Biochemist: The target is a bacterial BrnT family toxin: MNVLYQLQGVEFEWDVNKAQSNLEKHGVTFEEAAEVFFDPFYQFGDATPMTNISCEQRQFIIGYSLQQRLLLVVYVERTQKNRIISARLATRTERKLYEQA

The starting nanobody, numbered sequentially, is: QVQLQESGGGLVQAGGSLRLSCAASGSISSMSPMTWYRQAPGKQREWVATMLGLGFTKYASSVEGRFTLSRDNAKNTVYLQMNSLKPEDTAVYYCNLRDYFKQYWGQGTQVTVSS

Predicted starting complex, target first:
């Protein structure tokens, strides 16, 4: 079951069950994860092995939420929205990647 | 390899307008933020405005309401419309692009605002 979520004029979507399990496992809501896309200093990269040609290309974004937590969010670009797949606190190594500018 | 080319700088009277362009060559991600910085003589480089990959724009408080970003995705170009220019806006304006974990800088374009 998909949720549609709009933040600052940008559309996001996710599976309700994945959002609930992510909250239970990582303590991060997908609403908070969406906030990361508005950190002007976010960093991003590829999250999917290149051999997965038939699958949607997964990406990650690292940035701060409005709760001032540094998160790693895995997502997929869709035509006019982003699908959030998972979200968690960034590791120490990932924080260093974010801080490298 | 990405290259950035700024244009549109020049001399303008206070109260006037200029439009800066930053054209990116090469393959860049749609998520890559494009940022304008400026540096006046003897001062540190300061952030002016950023366009994020989802099209969301943010501005420094000193330019908000006067400067507007727009983007032409077909040309990989970001525009900075600068209205109601003040002598304090005089600086070299630099375009920056962050593509994944790499940064790219243009050479800068001079903006001079006379009274």
């Amino acid at each position: 079951m998909n949720v549609l979520y709009q933040l600052q004029g940008v559309e996001f979507e996710w599976d309700v069950n994945k959002a609930q399990s992510n909250l239970e496992k990582h303590g991060v809501t997908f609403e908070e994860a969406a906030e990361v896309f508005f950190d002007p200093f976010y960093q991003f990269g590829d999250a999917t092995p290149m051999t997965n040609i038939s699958c949607e290309q997964r990406q990650f974004i690292i940035g701060y939420s409005l709760q001032q937590r540094l998160l790693l969010v895995v997502y997929v670009e869709r035509t006019q929205k982003n699908r959030i797949i998972s979200a968690r606190l960034a590791t120490r190594t990932e924080r260093k990647l974010y801080e490298q500018a | 390899q990405v290259q950035l080319q700024e244009s549109g700088g020049g001399l303008v009277q206070a109260g006037g307008s200029l439009r800066l362009s930053c054209a990116a060559s090469g393959s860049i991600s749609s998520m890559s933020p494009m940022t304008w910085y400026r540096q006046a003589p003897g001062k540190q480089r300061e952030w002016v405005a950023t366009m994020l990959g989802l099209g969301f724009t943010k501005y420094a408080s000193s330019v908000e309401g006067r400067f507007t970003l727009s983007r032409d995705n077909a040309k990989n170009t970001v525009y900075l419309q600068m209205n109601s220019l003040k002598p304090e806006d005089t600086a070299v304006y630099y375009c920056n692009l962050r593509d994944y974990f790499k940064q790219y800088w243009g050479q800068g374009t001079q903006v001079t605002v006379s009274s």

Structural biologist: Every structure and binding effect here comes from computation, not experiment.

Biochemist: Any binding penalty from M31L+Y100F in the nanobody?

Structural biologist: Yes, a predicted penalty. In the reference, our best design so far, M31 in CDR1 nestles against target F37, Y42 and F44, while Y100 in CDR3 covers target F44, G45 and D46. The variant has no reliable pose, and either change could be responsible.

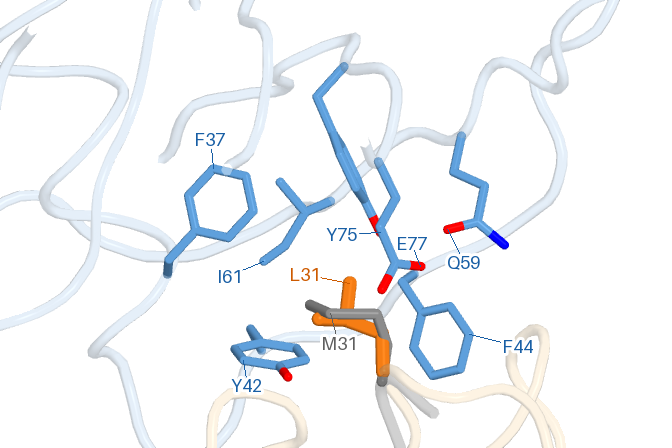
M31L beside target F37, Y42 and F44, with the old side chain gray, the new orange and target residues blue. Dashes in these pictures mark polar contacts in a single prediction; only those that persist from model to model count as bonds in the text.

Biochemist: How does binding shift, if at all, with S32L+G53D?

Structural biologist: Sharply downward in the prediction, leaving the pose uncertain. Binder S32 only grazes target F44, and G53 in CDR2 makes a backbone hydrogen bond to target Y42. Either larger residue might crowd the interface.

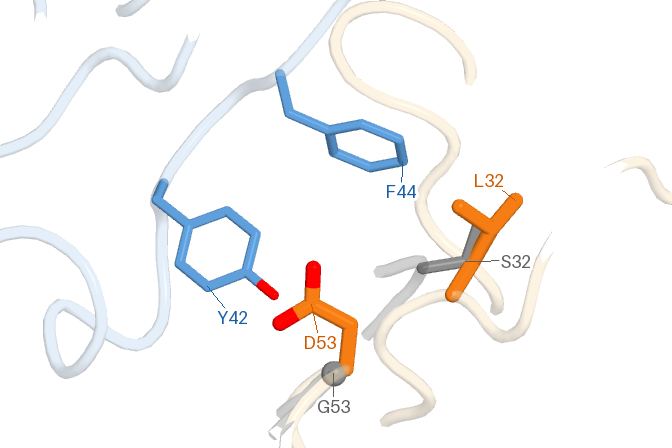
S32L+G53D overlaid on the reference pose near target Y42 and F44.

Biochemist: Is the effect of L52F on affinity positive, negative or null?

Structural biologist: Negative, as modelled. Binder L52 sits against target F38, P40 and Y42. Phenylalanine yields no dependable pose, perhaps because its rigid ring needs too much room.

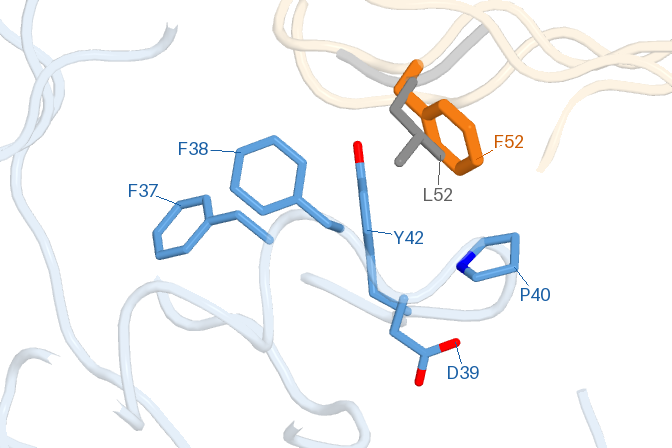
L52F near target F38, P40 and Y42.

Biochemist: Can Y100F alone out-bind the reference?

Structural biologist: No, it's a predicted tie. The ring still covers target F44, G45 and D46, so the hydroxyl seems dispensable. That points to M31L in the earlier pair: branched leucine may fit less well than flexible methionine.

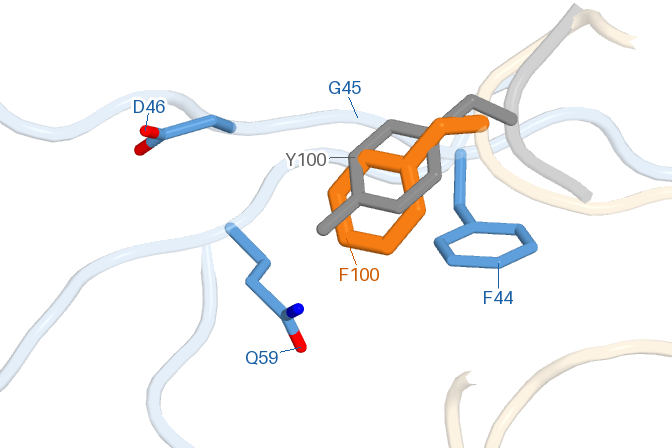
Y100F beside target F44, G45 and D46.

Biochemist: Evaluate F56H+D99Q against the reference.

Structural biologist: It's predicted to far outperform it, and becomes the reference. Binder H56 keeps phenylalanine's contacts with target Q8 and F38 and adds a hydrogen bond to Q8. Binder Q99 sheds a negative charge and rests on target F44, which aspartate hardly reached. Both could help, although hydrogen bonds from binder S30 to target E77 and binder K58 to the target F38 backbone disappear.

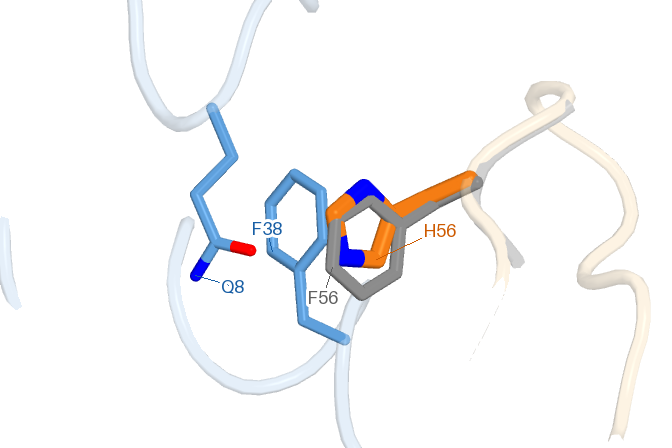
F56H beside target Q8 and F38.

Biochemist: Would swapping to L52W+F101N improve our hit?

Structural biologist: No, the prediction is a major setback, with no trustworthy pose. Tryptophan adds even more bulk than phenylalanine at binder position 52. Small, polar asparagine replaces a ring lying against target Q43, F60, I62 and L97. Both are plausible liabilities.

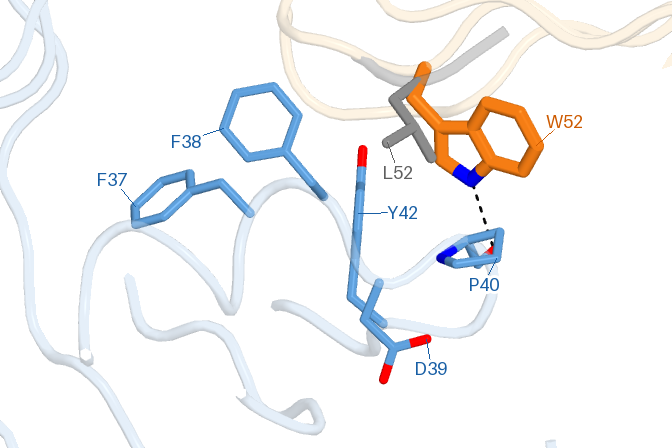
L52W near target F38, P40 and Y42.

Biochemist: Any penalty from S32A+K58A?

Structural biologist: None; it's a predicted bonus, and we carry both forward. Binder A32 touches target F44 as serine did, while position 58 trades contact with target F38 for P40. Binder S30 regains its hydrogen bond to target E77. Small nonpolar groups may suit these hydrophobic neighbours, but neither change earns separate credit.

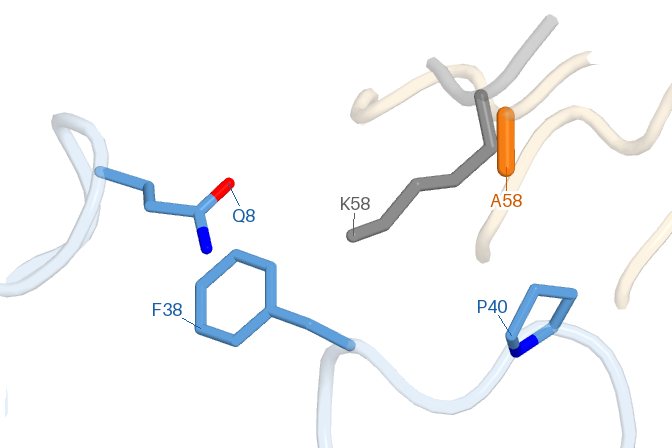
K58A near target F38 and P40.

Biochemist: Which way does binding move with H56V+F101Q?

Structural biologist: Downward, by prediction. Binder V56 keeps target F38 but loses Q8. Of the target residues F101 touches, glutamine retains only L97, and binder L54 also leaves target F37. Thinner packing probably explains the drop.

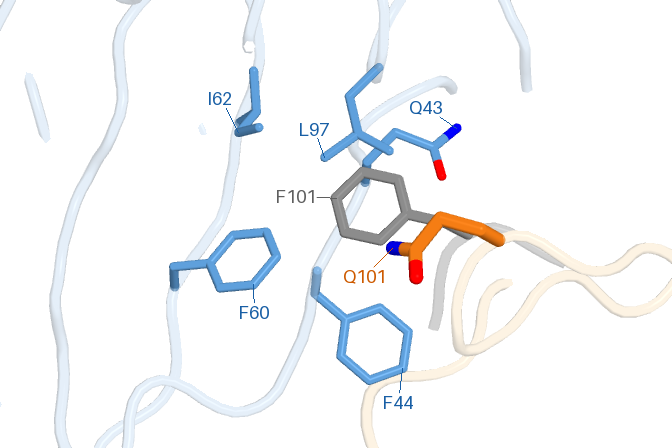
F101Q near target Q43, F60, I62 and L97.

Biochemist: Is L54N+F101V positive, negative or null?

Structural biologist: Strongly negative in the model, with no settled pose. Asparagine puts a polar group where binder L54 meets target V10 and F37. Valine stays hydrophobic, but may be too short to replace the F101 ring.

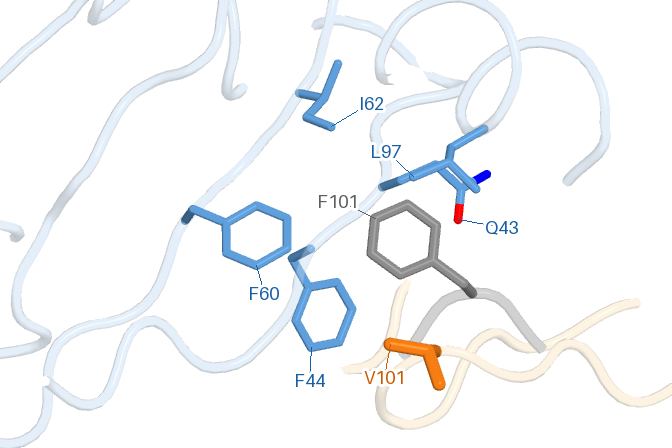
F101V overlaid on the reference pose near target F60, I62 and L97.

Biochemist: Can T50S out-bind the reference?

Structural biologist: No, they're predicted to tie. Binder T50 leans on target P40, whereas serine, a methyl shorter, just brushes it. That contact apparently contributes little.

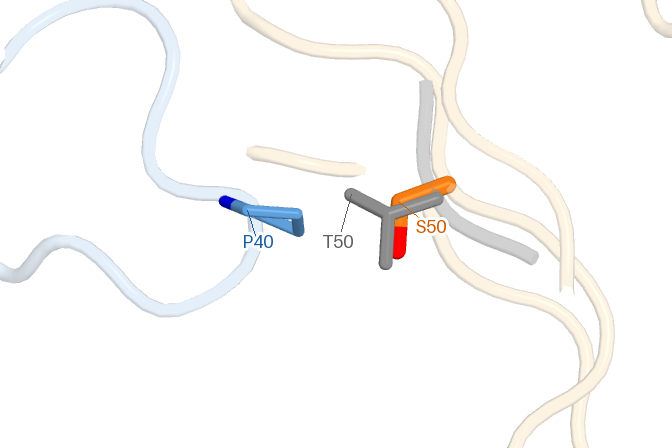
T50S beside target P40.

Biochemist: How does L52T compare with the reference?

Structural biologist: It's expected to outperform it, and takes its place. Leucine touches target F38, D39, P40 and Y42; threonine keeps only Y42, while binder R98 gains contact with target Q43. Since both aromatic replacements appeared in poorer variants, I infer that less bulk here lets the nanobody seat better.

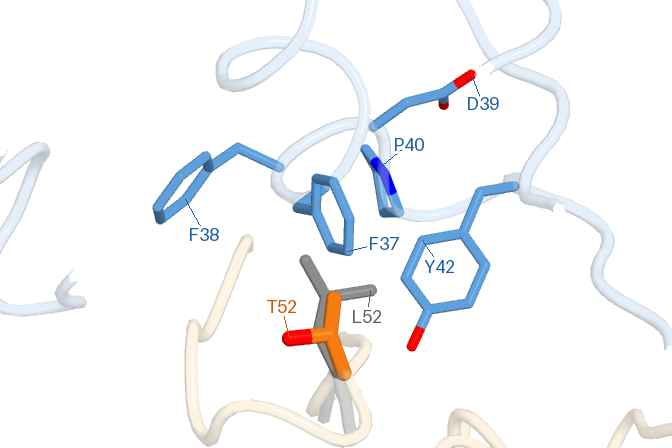
L52T near target F38, D39, P40 and Y42.

Biochemist: Would switching to H56W+Y100K be an improvement?

Structural biologist: No, a large predicted setback. Binder W56 touches target Q8 and F38 but lacks histidine's hydrogen bond to Q8. K100 gains a salt bridge to target D46 and a backbone hydrogen bond with F44, yet gives up tyrosine's packing on F44 and G45. Binder R98 also loses target Q43. The new polar contacts apparently can't compensate.

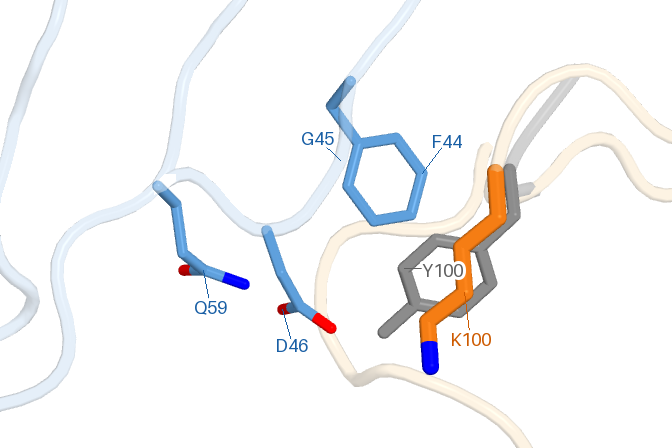
Y100K near target F44, G45 and D46.

Biochemist: Does T57I+Q103N carry a penalty?

Structural biologist: None predicted, and no bonus either. Binder position 57 makes no lasting target contact with either residue. Shortening Q103 removes its hydrogen bond to the target A101 backbone, which therefore looks expendable.

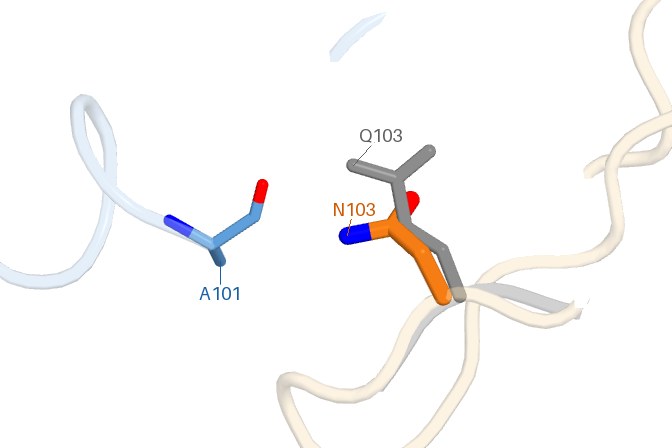
Q103N beside target A101.

Biochemist: How does binding shift with A32M+R98M?

Structural biologist: Steeply downward, as computed, and the pose is unresolved. Binder R98 hydrogen-bonds to the backbone of target P40 and Y42 and lies against F41 and Q43. Methionine's side chain can't donate those bonds. It may also be too large to replace binder A32 against target F44.

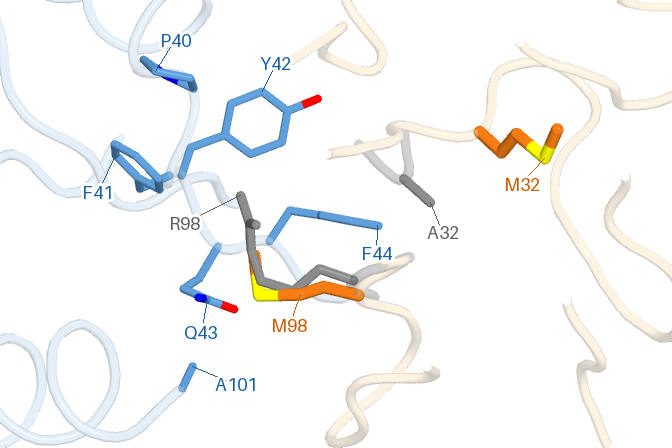
A32M+R98M overlaid on the reference pose along target P40 to F44.

Biochemist: Is the effect of M34R+T57I positive, negative or null?

Structural biologist: Null, by prediction. Neither binder position steadily touches the target before or after, which probably explains why even an added charge makes little difference.

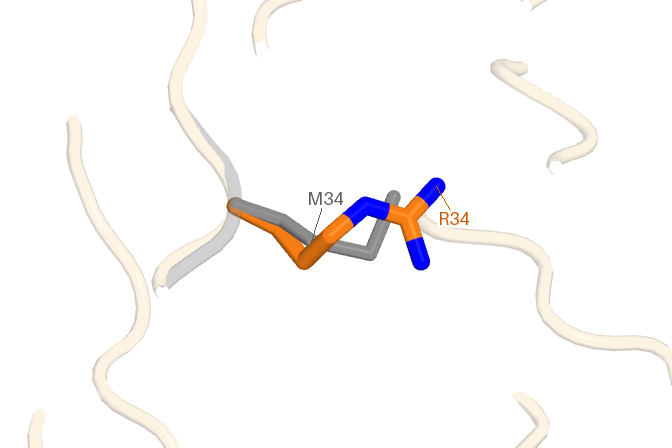
M34R, with no target residue close enough to draw.

Biochemist: Can P33R+Y100M out-bind the reference?

Structural biologist: No, it's predicted to fall far short. Binder R33 keeps proline's contact with target Y42, adds F41, and hydrogen-bonds to the P40 and Y42 backbone. M100 still covers target F44 and G45, adding a backbone bond with F44. But binder A32 loses target F44, W47 loses target P40, and H56 loses its bond to target Q8. Contacts alone don't explain so large a drop; proline may help shape CDR1.

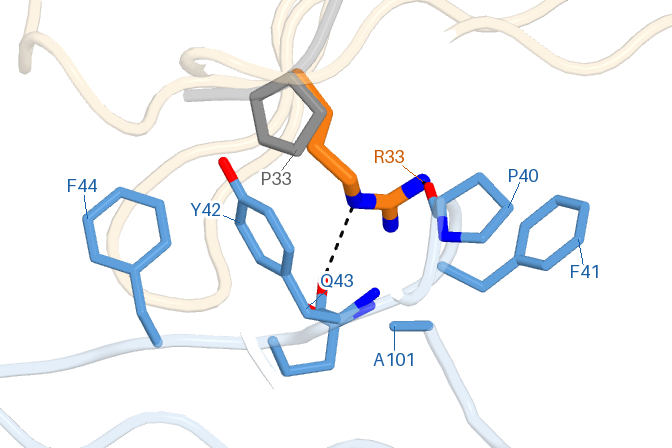
P33R near target P40, F41 and Y42.

Biochemist: Which design comes out best overall?

Structural biologist: The one carrying S32A+L52T+F56H+K58A+D99Q. It has a confidently modelled interface and is predicted to bind far better than the start: QVQLQESGGGLVQAGGSLRLSCAASGSISSMAPMTWYRQAPGKQREWVATMTGLGHTAYASSVEGRFTLSRDNAKNTVYLQMNSLKPEDTAVYYCNLRQYFKQYWGQGTQVTVSS

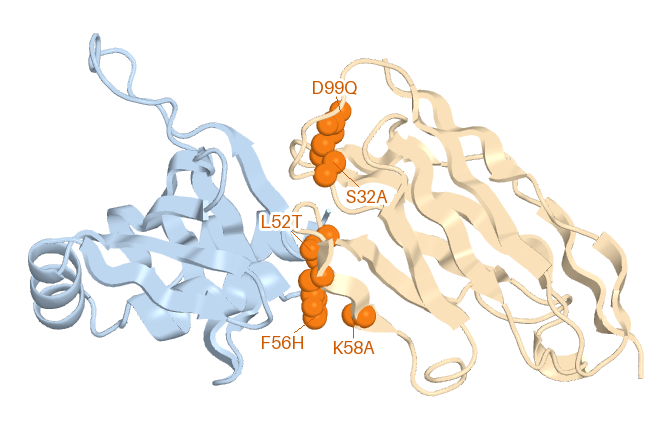
The final complex, with the target pale blue, the binder pale orange and changed side chains as orange spheres.

Biochemist: What does this target want from a binder?

Structural biologist: The predictions favor close coverage of target F37 through F44. On the binder, that means flexible M31 against the aromatics, glycine at 53, and R98 bonding to the target backbone. They favor hydrophobic L54 by target V10 and F37, an aromatic ring at binder 100, and F101 against target F60, I62 and L97. Keep compact residues at binder 32, 52 and 58, proline at 33, histidine at 56 for target Q8, and glutamine at 99 for target F44. Several of these preferences rest on paired changes, so they're tentative.

Binder positions 34, 50, 57 and 103 look tolerant. Avoid bulk at 32 and 52, shrinking F101, or trading away packing for a salt bridge. In these predictions, fit matters more than extra contacts.